Point mutations in a minibinder against a ferritin/DPS domain protein

The target is a ferritin/DPS domain-containing protein from Bacillota.

Target sequence: MVTRHQKESHHQPNWCSAPEPYPVPRAERPNLYYAMLLLEDYTGVISEFTAATQYFHHSLRFQEGYDDLAELLECISITEMLHMQLLGETIQLLGSDPKFRTITENRPDYWQATYVYYGEGLYDRLSADIAAEISAIKQYRHHQQIINDCHVKELLGRIILDEECHLQLFREAAKKYCGQTEEESP

Starting minibinder sequence: MTEAELLDYLIEEAREAFKEAYEDLFEAASSPEKDDEASERAMRAFFRFKRIALRLFQLRRERRRV

Folding the sequences together gives this model.
Amino acid sequence: MVTRHQKESHHQPNWCSAPEPYPVPRAERPNLYYAMLLLEDYTGVISEFTAATQYFHHSLRFQEGYDDLAELLECISITEMLHMQLLGETIQLLGSDPKFRTITENRPDYWQATYVYYGEGLYDRLSADIAAEISAIKQYRHHQQIINDCHVKELLGRIILDEECHLQLFREAAKKYCGQTEEESP
Amino acid sequence: MTEAELLDYLIEEAREAFKEAYEDLFEAASSPEKDDEASERAMRAFFRFKRIALRLFQLRRERRRV
């Protein structure tokens, strides 16, 4: 058996994640175009940074009466931060600095708190979180299709497994907590 | 105090620190100035936030084993 340090990341999947280990970040060679795509996933409007902060905010808001849901969102938020670590390391290997900005036509767009959908109430927030996961999966699949680096594709594929798990968990939560009433349960 | 009770206490302490670190990150990232200096403040706040998140992750793993 090859040692875990050579084939697997130090990060371990959380209970809200797919069980497969995370790959060690690698790149076949530097590629600034691929780095640009990953910067979008890292810190763009549809990104791990936006998701991590949104889910954490929703977790805080759900602490009043929805402890299991608050714990779920906390778990998923932490998982998104682990994804940020993996993406950031890969961006460096591709030759870019993982600052909190994307690069479009050589211009930086810095991450903004206004990217976050803070929402109001249980249904509104869970619906936004479901939409965020759907958008993330779509964007990762798109990047996975256009990136021609086997290590980067492997990482994106592993991240997609987590996002599919998050989507399933959010849909189950929405069904459990929102199936009886309008936007907000008492 | 049992090991479970100690871990529950440490988890709650870490959750409070995590909330404070999030609020610091939000303040830094909500700066009206959008430049490298503002980005670096947000990055420093984020690394603290992430360190506490990793501690919370480790504590919850230990709690599940007890």
């Amino acid at each position: 058996m090859v040692t875990r340090h050579q084939k697997e990341s130090h990060h371990q999947p959380n209970w809200c994640s797919a069980p497969e280990p995370y790959p060690v970040p690698r790149a076949e060679r530097p590629n600034l175009y691929y780095a640009m795509l990953l910067l979008e996933d890292y810190t763009g409007v549809i990104s791990e940074f936006t998701a991590a902060t949104q889910y954490f905010h929703h977790s805080l808001r759900f602490q009043e009466g929805y402890d299991d849901l608050a714990e779920l969102l906390e778990c998923i938020s932490i998982t998104e931060m682990l994804h940020m670590q993996l993406l950031g390391e890969t961006i460096q290997l591709l030759g870019s600095d993982p600052k909190f900005r994307t690069i479009t036509e050589n211009r930086p767009d810095y991450w903004q708190a206004t990217y976050v959908y803070y929402g109001e109430g249980l249904y509104d927030r869970l619906s936004a979180d479901i939409a965020a996961e759907i958008s993330a999966i779509k964007q990762y699949r798109h990047h996975q299709q256009i990136i021609n680096d086997c290590h980067v594709k492997e990482l994106l594929g592993r991240i997609i497994l987590d996002e599919e798990c998050h989507l399933q968990l959010f849909r189950e939560a929405a069904k459990k907590y929102c199936g009886q009433t309008e936007e907000e349960s008492p | 105090m049992t090991e479970a009770e100690l871990l529950d206490y440490l988890i709650e302490e870490a959750r409070e620190a995590f909330k404070e670190a999030y609020e610091d990150l939000f303040e830094a990232a909500s700066s009206p100035e959008k430049d490298d200096e503002a980005s670096e403040r947000a990055m420093r706040a984020f690394f603290r936030f992430k360190r506490i998140a990793l501690r919370l992750f480790q504590l919850r793993r230990e709690r599940r084993r007890v």

The structures and binding effects described here, however plausible, are computed predictions and have not been measured.

Q: The binder's Phe26, in its first helix, rests against the target's Ala113 and Tyr118. Which direction does predicted binding move with Phe26→Met?

A: Upward. Met26 keeps Ala113 and trades Tyr118 for the target's Thr53 and Trp111, suggesting that a flexible hydrophobic chain fits here better than a rigid ring. This mutant becomes the parent, the design on which further mutations are made.

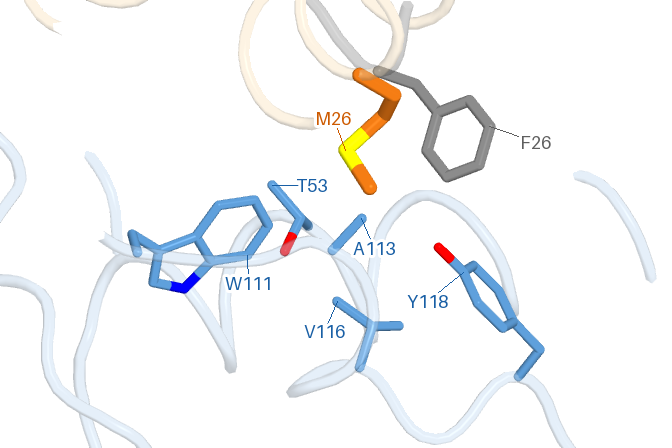
Phe26→Met, with the old side chain in gray, the new one in orange, and target residues including Thr53, Trp111 and Ala113 in blue. Each close-up shows one of several predicted models, with close polar atoms joined by dashes; the text follows the consensus of the predictions, so the two can differ.

Q: In the binder's second helix, Leu56 lies against the target's Glu74. Would Leu56→Arg be a step backward?

A: Yes, predicted binding worsens. Arg56 forms a salt bridge with Glu74, and the binder's Arg64 and Phe57 gain the target's Glu71 and Ile78, respectively. But the binder's Phe18 loses the target's Ile78 and Met81, which may outweigh those gains.

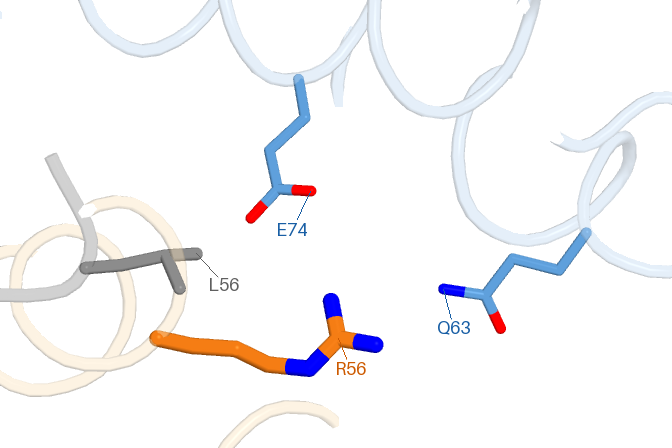
Leu56→Arg beside the target's Gln63 and Glu74.

Q: Farther along that helix, Arg60 makes salt bridges with the target's Glu71 and Glu74. If the Arg60→Pro mutant were made, would it lose grip?

A: Yes, its grip is predicted to loosen sharply. No reliable bound structure emerges. Proline removes the positive charge and tends to break helices, and either could be responsible.

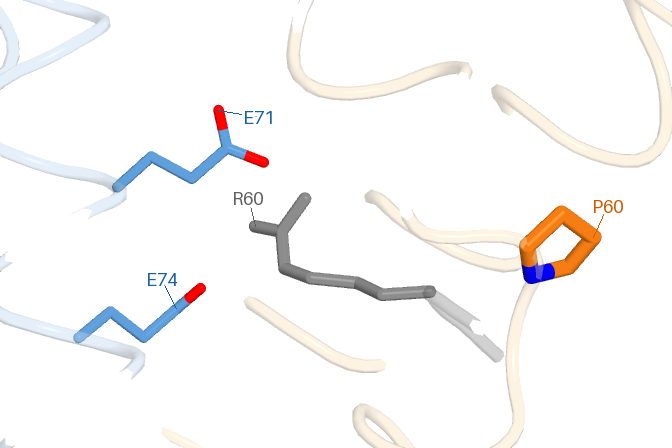
Arg60→Pro with the target's Glu71 and Glu74.

Q: The parent's Met26 touches the target's Thr53, Trp111 and Ala113. Is Met26→Tyr likely to strengthen binding?

A: No, it is expected to weaken it. Tyr26 contacts the target's Ala113 and Tyr118, as phenylalanine did, and the binder's Leu56 loses the target's Glu74. Aromatic rings seem unable to settle where methionine does.

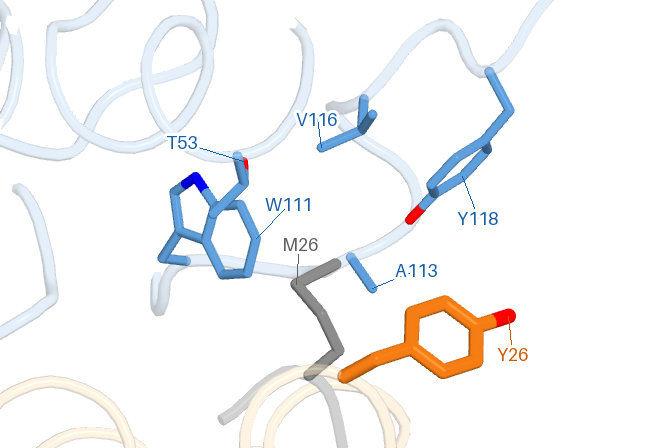
Met26→Tyr among the target's Thr53, Trp111, Ala113 and Tyr118.

Q: Tyr22, in the binder's first helix, lies against the target's Thr53 and Phe56 and hydrogen-bonds to the Thr53 backbone. Could Tyr22→His weaken the interaction?

A: Yes, it is predicted to weaken it greatly. The binder can no longer be placed with confidence. Shorter and more polar, histidine probably cannot reproduce both the packing and the hydrogen bond.

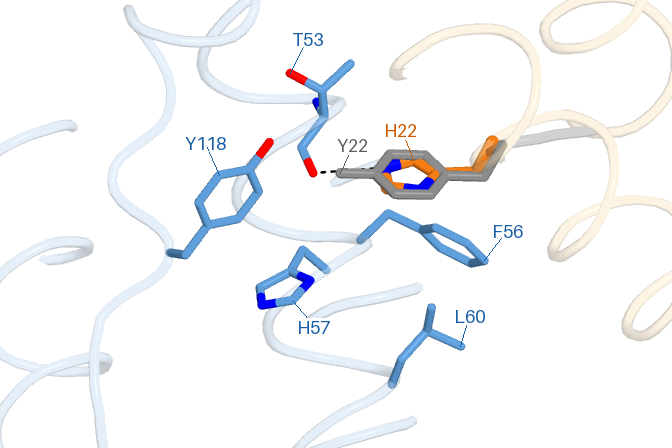
Tyr22→His near the target's Thr53, Phe56 and His57.

Q: The binder's Met26 meets the target's Thr53, Trp111 and Ala113, while Lys34, in the binder's loop, touches the target's Tyr110. Which way does binding move with Met26→Tyr + Lys34→Phe?

A: Steeply downward, in the prediction, with no dependable complex to inspect. Tyr26 alone does less harm, so the extra cost likely comes from Phe34 or from the combination.

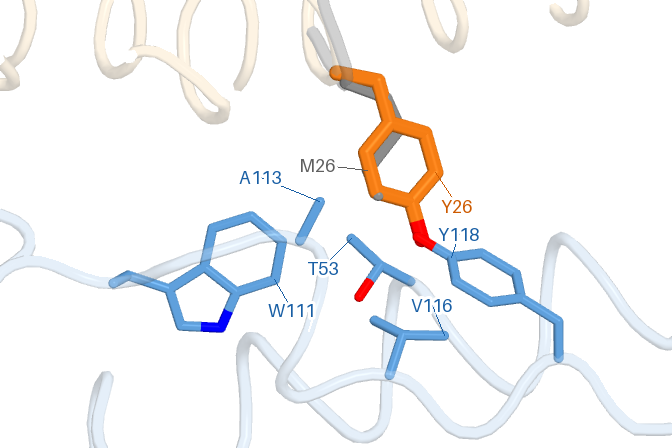
Met26→Tyr in the double mutant, with the target's Thr53, Trp111 and Ala113.

Q: Near the end of the binder's second helix, Arg61 hydrogen-bonds to the target's Gln12. Would Arg61→Met set the binder back?

A: No, predicted binding more or less stands still. Met61 only grazes the target's Asn14, while the binder's Phe57 and Arg64 pick up the target's Gln12 and Trp15, respectively. The hydrogen bond appears dispensable, and the parent is kept.

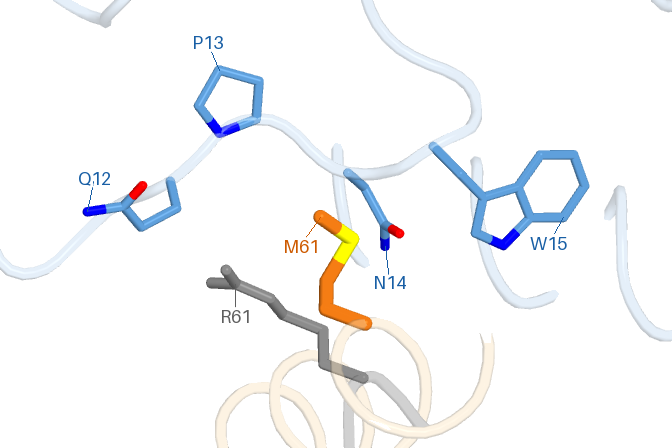
Arg61→Met beside the target's Gln12, Asn14 and Trp15.

Q: Back in the binder's loop, Lys34 leans on the target's Tyr110. Would a Lys34→Glu mutant lose its hold?

A: Yes, its modelled hold loosens. Glu34 still touches Tyr110, but the binder's Ser39 loses a hydrogen bond to the backbone of the target's Phe100. Reversing the charge in an already acidic stretch of the binder may shift the loop and the helix after it.

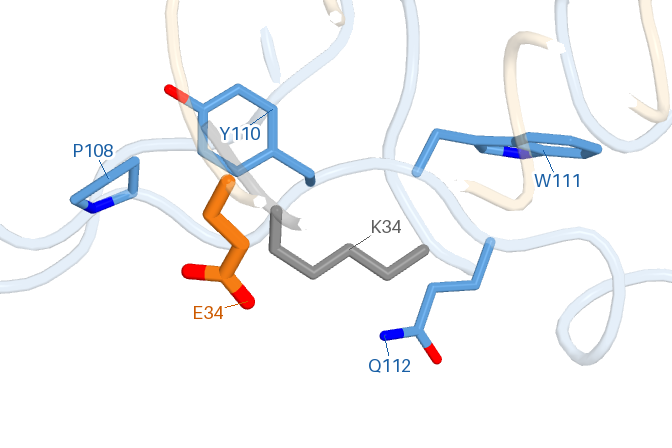
Lys34→Glu near the target's Tyr110, Trp111 and Gln112.

Q: Midway along the binder's second helix, Lys50 rests on the target's Gln85 and hydrogen-bonds to it. Is Lys50→Thr likely to improve binding?

A: No, the prediction is weaker binding. Thr50 merely brushes the target's Met81, and the binder's Leu56 comes away from the target's Glu74. Threonine is presumably too short to reach Gln85.

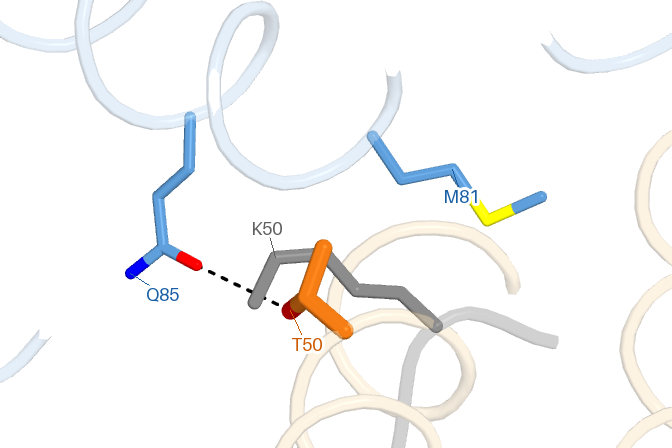
Lys50→Thr with the target's Met81 and Gln85.

Q: In the binder's first helix, Arg15 skims the target's Gln63 and Glu74; in its second, Met43 lies on the target's Lys99 and Phe100. Could Arg15→Lys + Met43→Glu weaken the interaction?

A: Unlikely; the pair is predicted to strengthen it. Lys15 stays peripheral. Glu43 keeps methionine's contacts and adds a hydrogen bond to the Phe100 backbone, although the binder's Asp36 loses its salt bridge to Lys99. The new bond is a plausible cause, but neither mutation is tested alone. Both enter the parent.

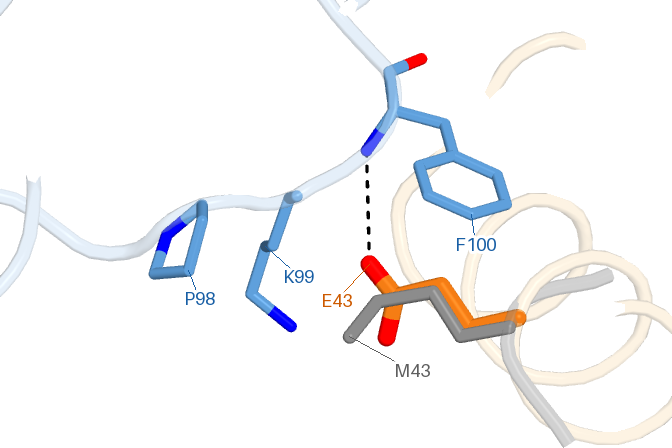
Met43→Glu beside the target's Pro98, Lys99 and Phe100.

Q: Early in the binder's second helix, Ser39 contacts the target's Tyr110. Which direction does computed binding move with Ser39→Ala?

A: Downward. Ala39 still meets Tyr110 and the binder's Asp36 regains its salt bridge to the target's Lys99, but the binder's Glu43 loses its hydrogen bond to the target's Phe100. The serine hydroxyl may help hold this polar region in place.

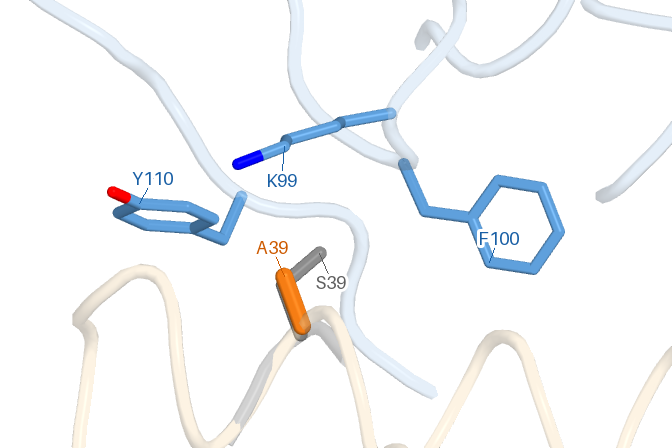
Ser39→Ala with the target's Lys99, Phe100 and Tyr110.

Q: The parent's Lys50 now lies along the target's Met81 and Gln85, still hydrogen-bonded to the latter. Would Lys50→Gly be a step backward?

A: Yes, predicted binding worsens greatly. Gly50 scarcely reaches Met81, and the binder's Glu43 loses its contact with the target's Lys99 and its bond to the target's Phe100. Like threonine, glycine gives up Gln85, and it probably destabilizes the helix more.

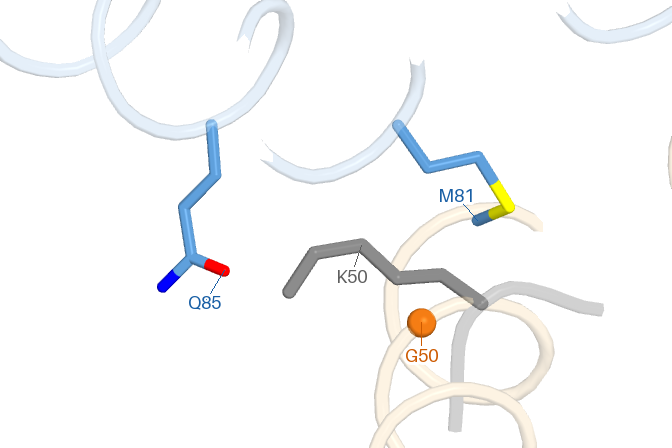
Lys50→Gly opposite the target's Met81 and Gln85.

Q: Phe46, in the binder's second helix, nestles among the target's Phe49, Met81, Met84 and Phe100. If the Phe46→Leu mutant were made, would it lose grip?

A: Yes, a far looser grip is expected, and no trustworthy bound arrangement is found. Leucine is hydrophobic too, so this patch seems to need the size and flat face of a ring.

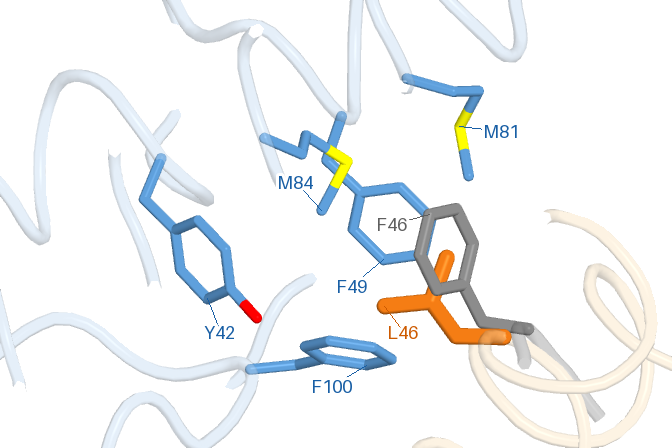
Phe46→Leu among the target's Phe49, Met81, Met84 and Phe100.

Q: The binder's Met26 still sits against the target's Thr53, Trp111 and Ala113. Is Met26→Ile likely to strengthen binding?

A: No, it is predicted to weaken it severely. Ile26 keeps Trp111 and Ala113 but misses Thr53. The binder's Glu43 also loses its bond to the target's Phe100, and its Lys50 leaves the target's Met81. A shorter chain, branched near the backbone, may alter how the whole binder sits.

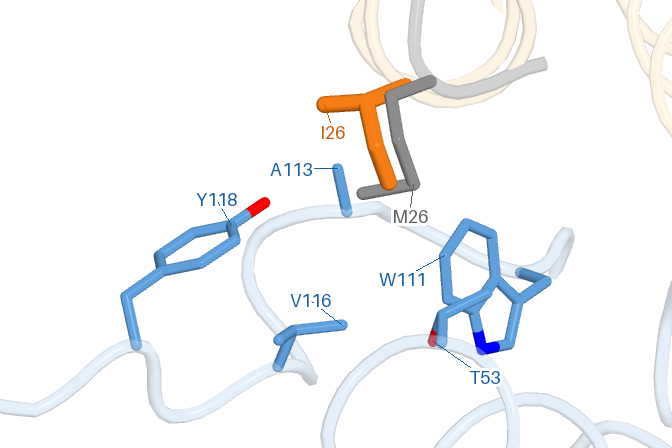
Met26→Ile with the target's Thr53, Trp111 and Ala113.

Q: Ala42, in the binder's second helix, makes only faint contact with the target's Phe100. Could Ala42→Val weaken the interaction?

A: Unlikely; the modelled interaction is much stronger. Val42 reaches the target's Phe49. The binder's Ala29 settles on the target's Ala113 with a hydrogen bond between their backbones, and the binder's Phe47 meets the target's Phe100. The added methyl groups probably fill a hydrophobic gap and improve the surrounding fit. This mutant is the new parent.

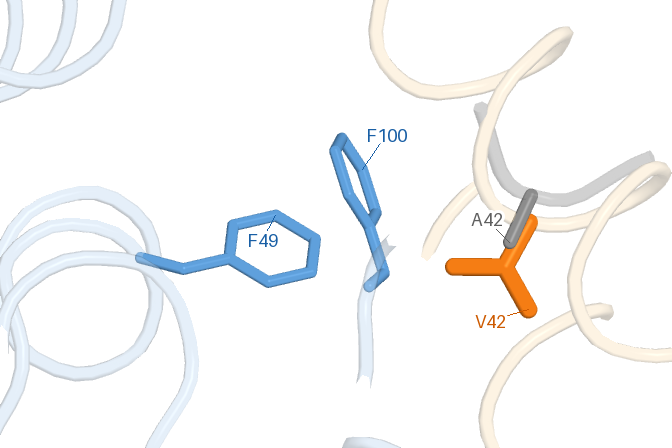
Ala42→Val beside the target's Phe49 and Phe100.

Q: In this parent too, Arg61 hydrogen-bonds to the target's Gln12. Where does binding move with Arg61→Glu?

A: Nowhere; predicted binding stays about flat. Glu61 only brushes the target's Asn14. With positive, neutral and negative side chains faring alike, this position seems to contribute little. The parent keeps Arg61.

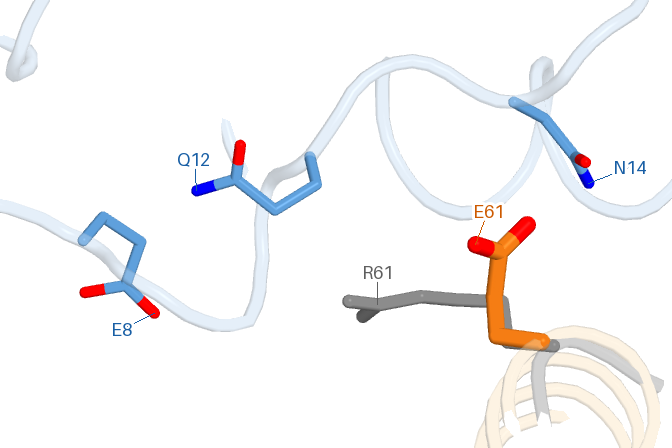
Arg61→Glu near the target's Glu8, Gln12 and Asn14.

Q: Phe18, in the binder's first helix, touches the target's Phe56 and Met81, and the binder's Phe46 sits among the target's Phe49, Met81, Met84 and Phe100. Would Phe18→Ala + Phe46→Tyr be a step backward?

A: No, a predicted step forward. Ala18 hardly reaches Phe56, while Tyr46 keeps the old ring's partners. The binder's Ala53 loses the target's Ile78 and Met81, but its Leu54 gains Ile78 and its Phe57 gains the target's Trp15 and Cys75. The second helix may be settling differently, though neither mutation can be credited alone. Both are carried forward.

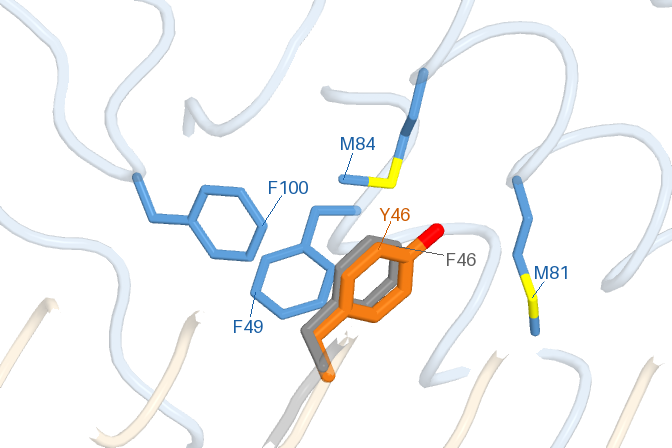
Phe46→Tyr among the target's Phe49, Met81, Met84 and Phe100.

Q: Asp35, in the binder's loop, just grazes the target's Tyr110. Would an Asp35→Asn mutant lose grip?

A: No, its predicted grip stays about the same. Asn35 touches Tyr110 just as lightly, so the charge here probably matters little. The parent is unchanged.

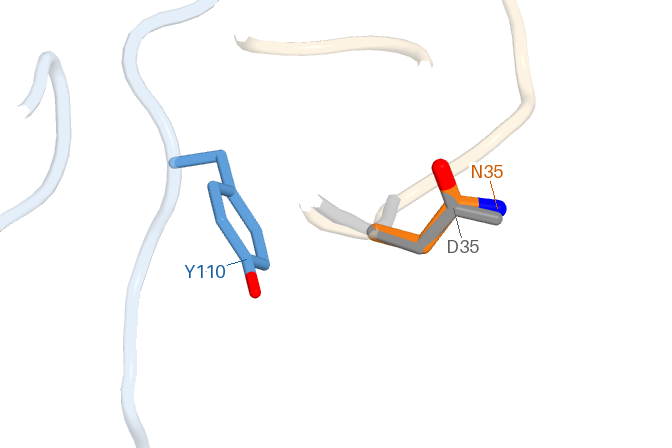
Asp35→Asn beside the target's Tyr110.

The best design in the series carries Arg15→Lys + Phe18→Ala + Phe26→Met + Ala42→Val + Met43→Glu + Phe46→Tyr and is predicted to bind far better than the starting minibinder.

Final sequence: MTEAELLDYLIEEAKEAAKEAYEDLMEAASSPEKDDEASERVERAYFRFKRIALRLFQLRRERRRV

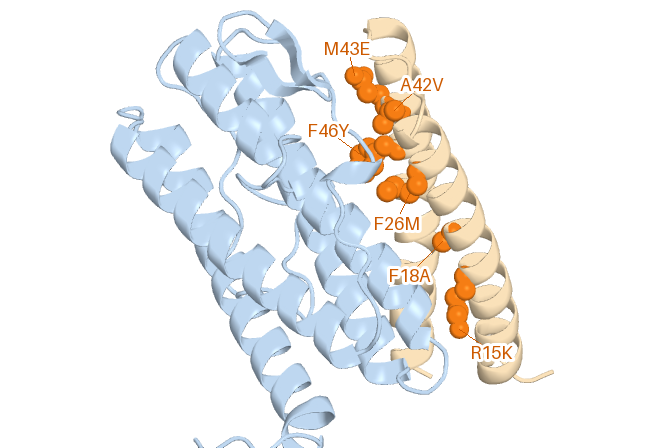
The final complex, with the target in pale blue, the binder in pale orange, and side chains that differ from the start as orange spheres.

What does this target want from a binder? The predictions favor a closely fitted hydrophobic center. An aromatic ring at binder position 46 covers the target's Phe49, Met81, Met84 and Phe100, with valine at 42 alongside. On the binder's first helix, they favor tyrosine at 22, against the target's Thr53 and Phe56, and flexible methionine at 26, reaching the target's Thr53, Trp111 and Ala113. Binder position 18 can be small, at least when 46 is tyrosine.

Around that center, the predictions favor polar side chains on the binder: serine at 39 by the target's Tyr110, glutamate at 43 (tested only together with Lys15) by the target's Lys99 and Phe100, lysine at 50 for the target's Gln85, and arginine at 60 for the target's Glu71 and Glu74. The binder's Lys34 and Leu56 are best kept, while positions 35 and 61 tolerate the changes tried.

The predictions argue against a ring or isoleucine at binder position 26, histidine at 22, leucine at 46, a short side chain at 50, and glycine or proline in place of helical contact residues. An added salt bridge, as at 56, is no assurance of better predicted binding when hydrophobic packing is lost with it.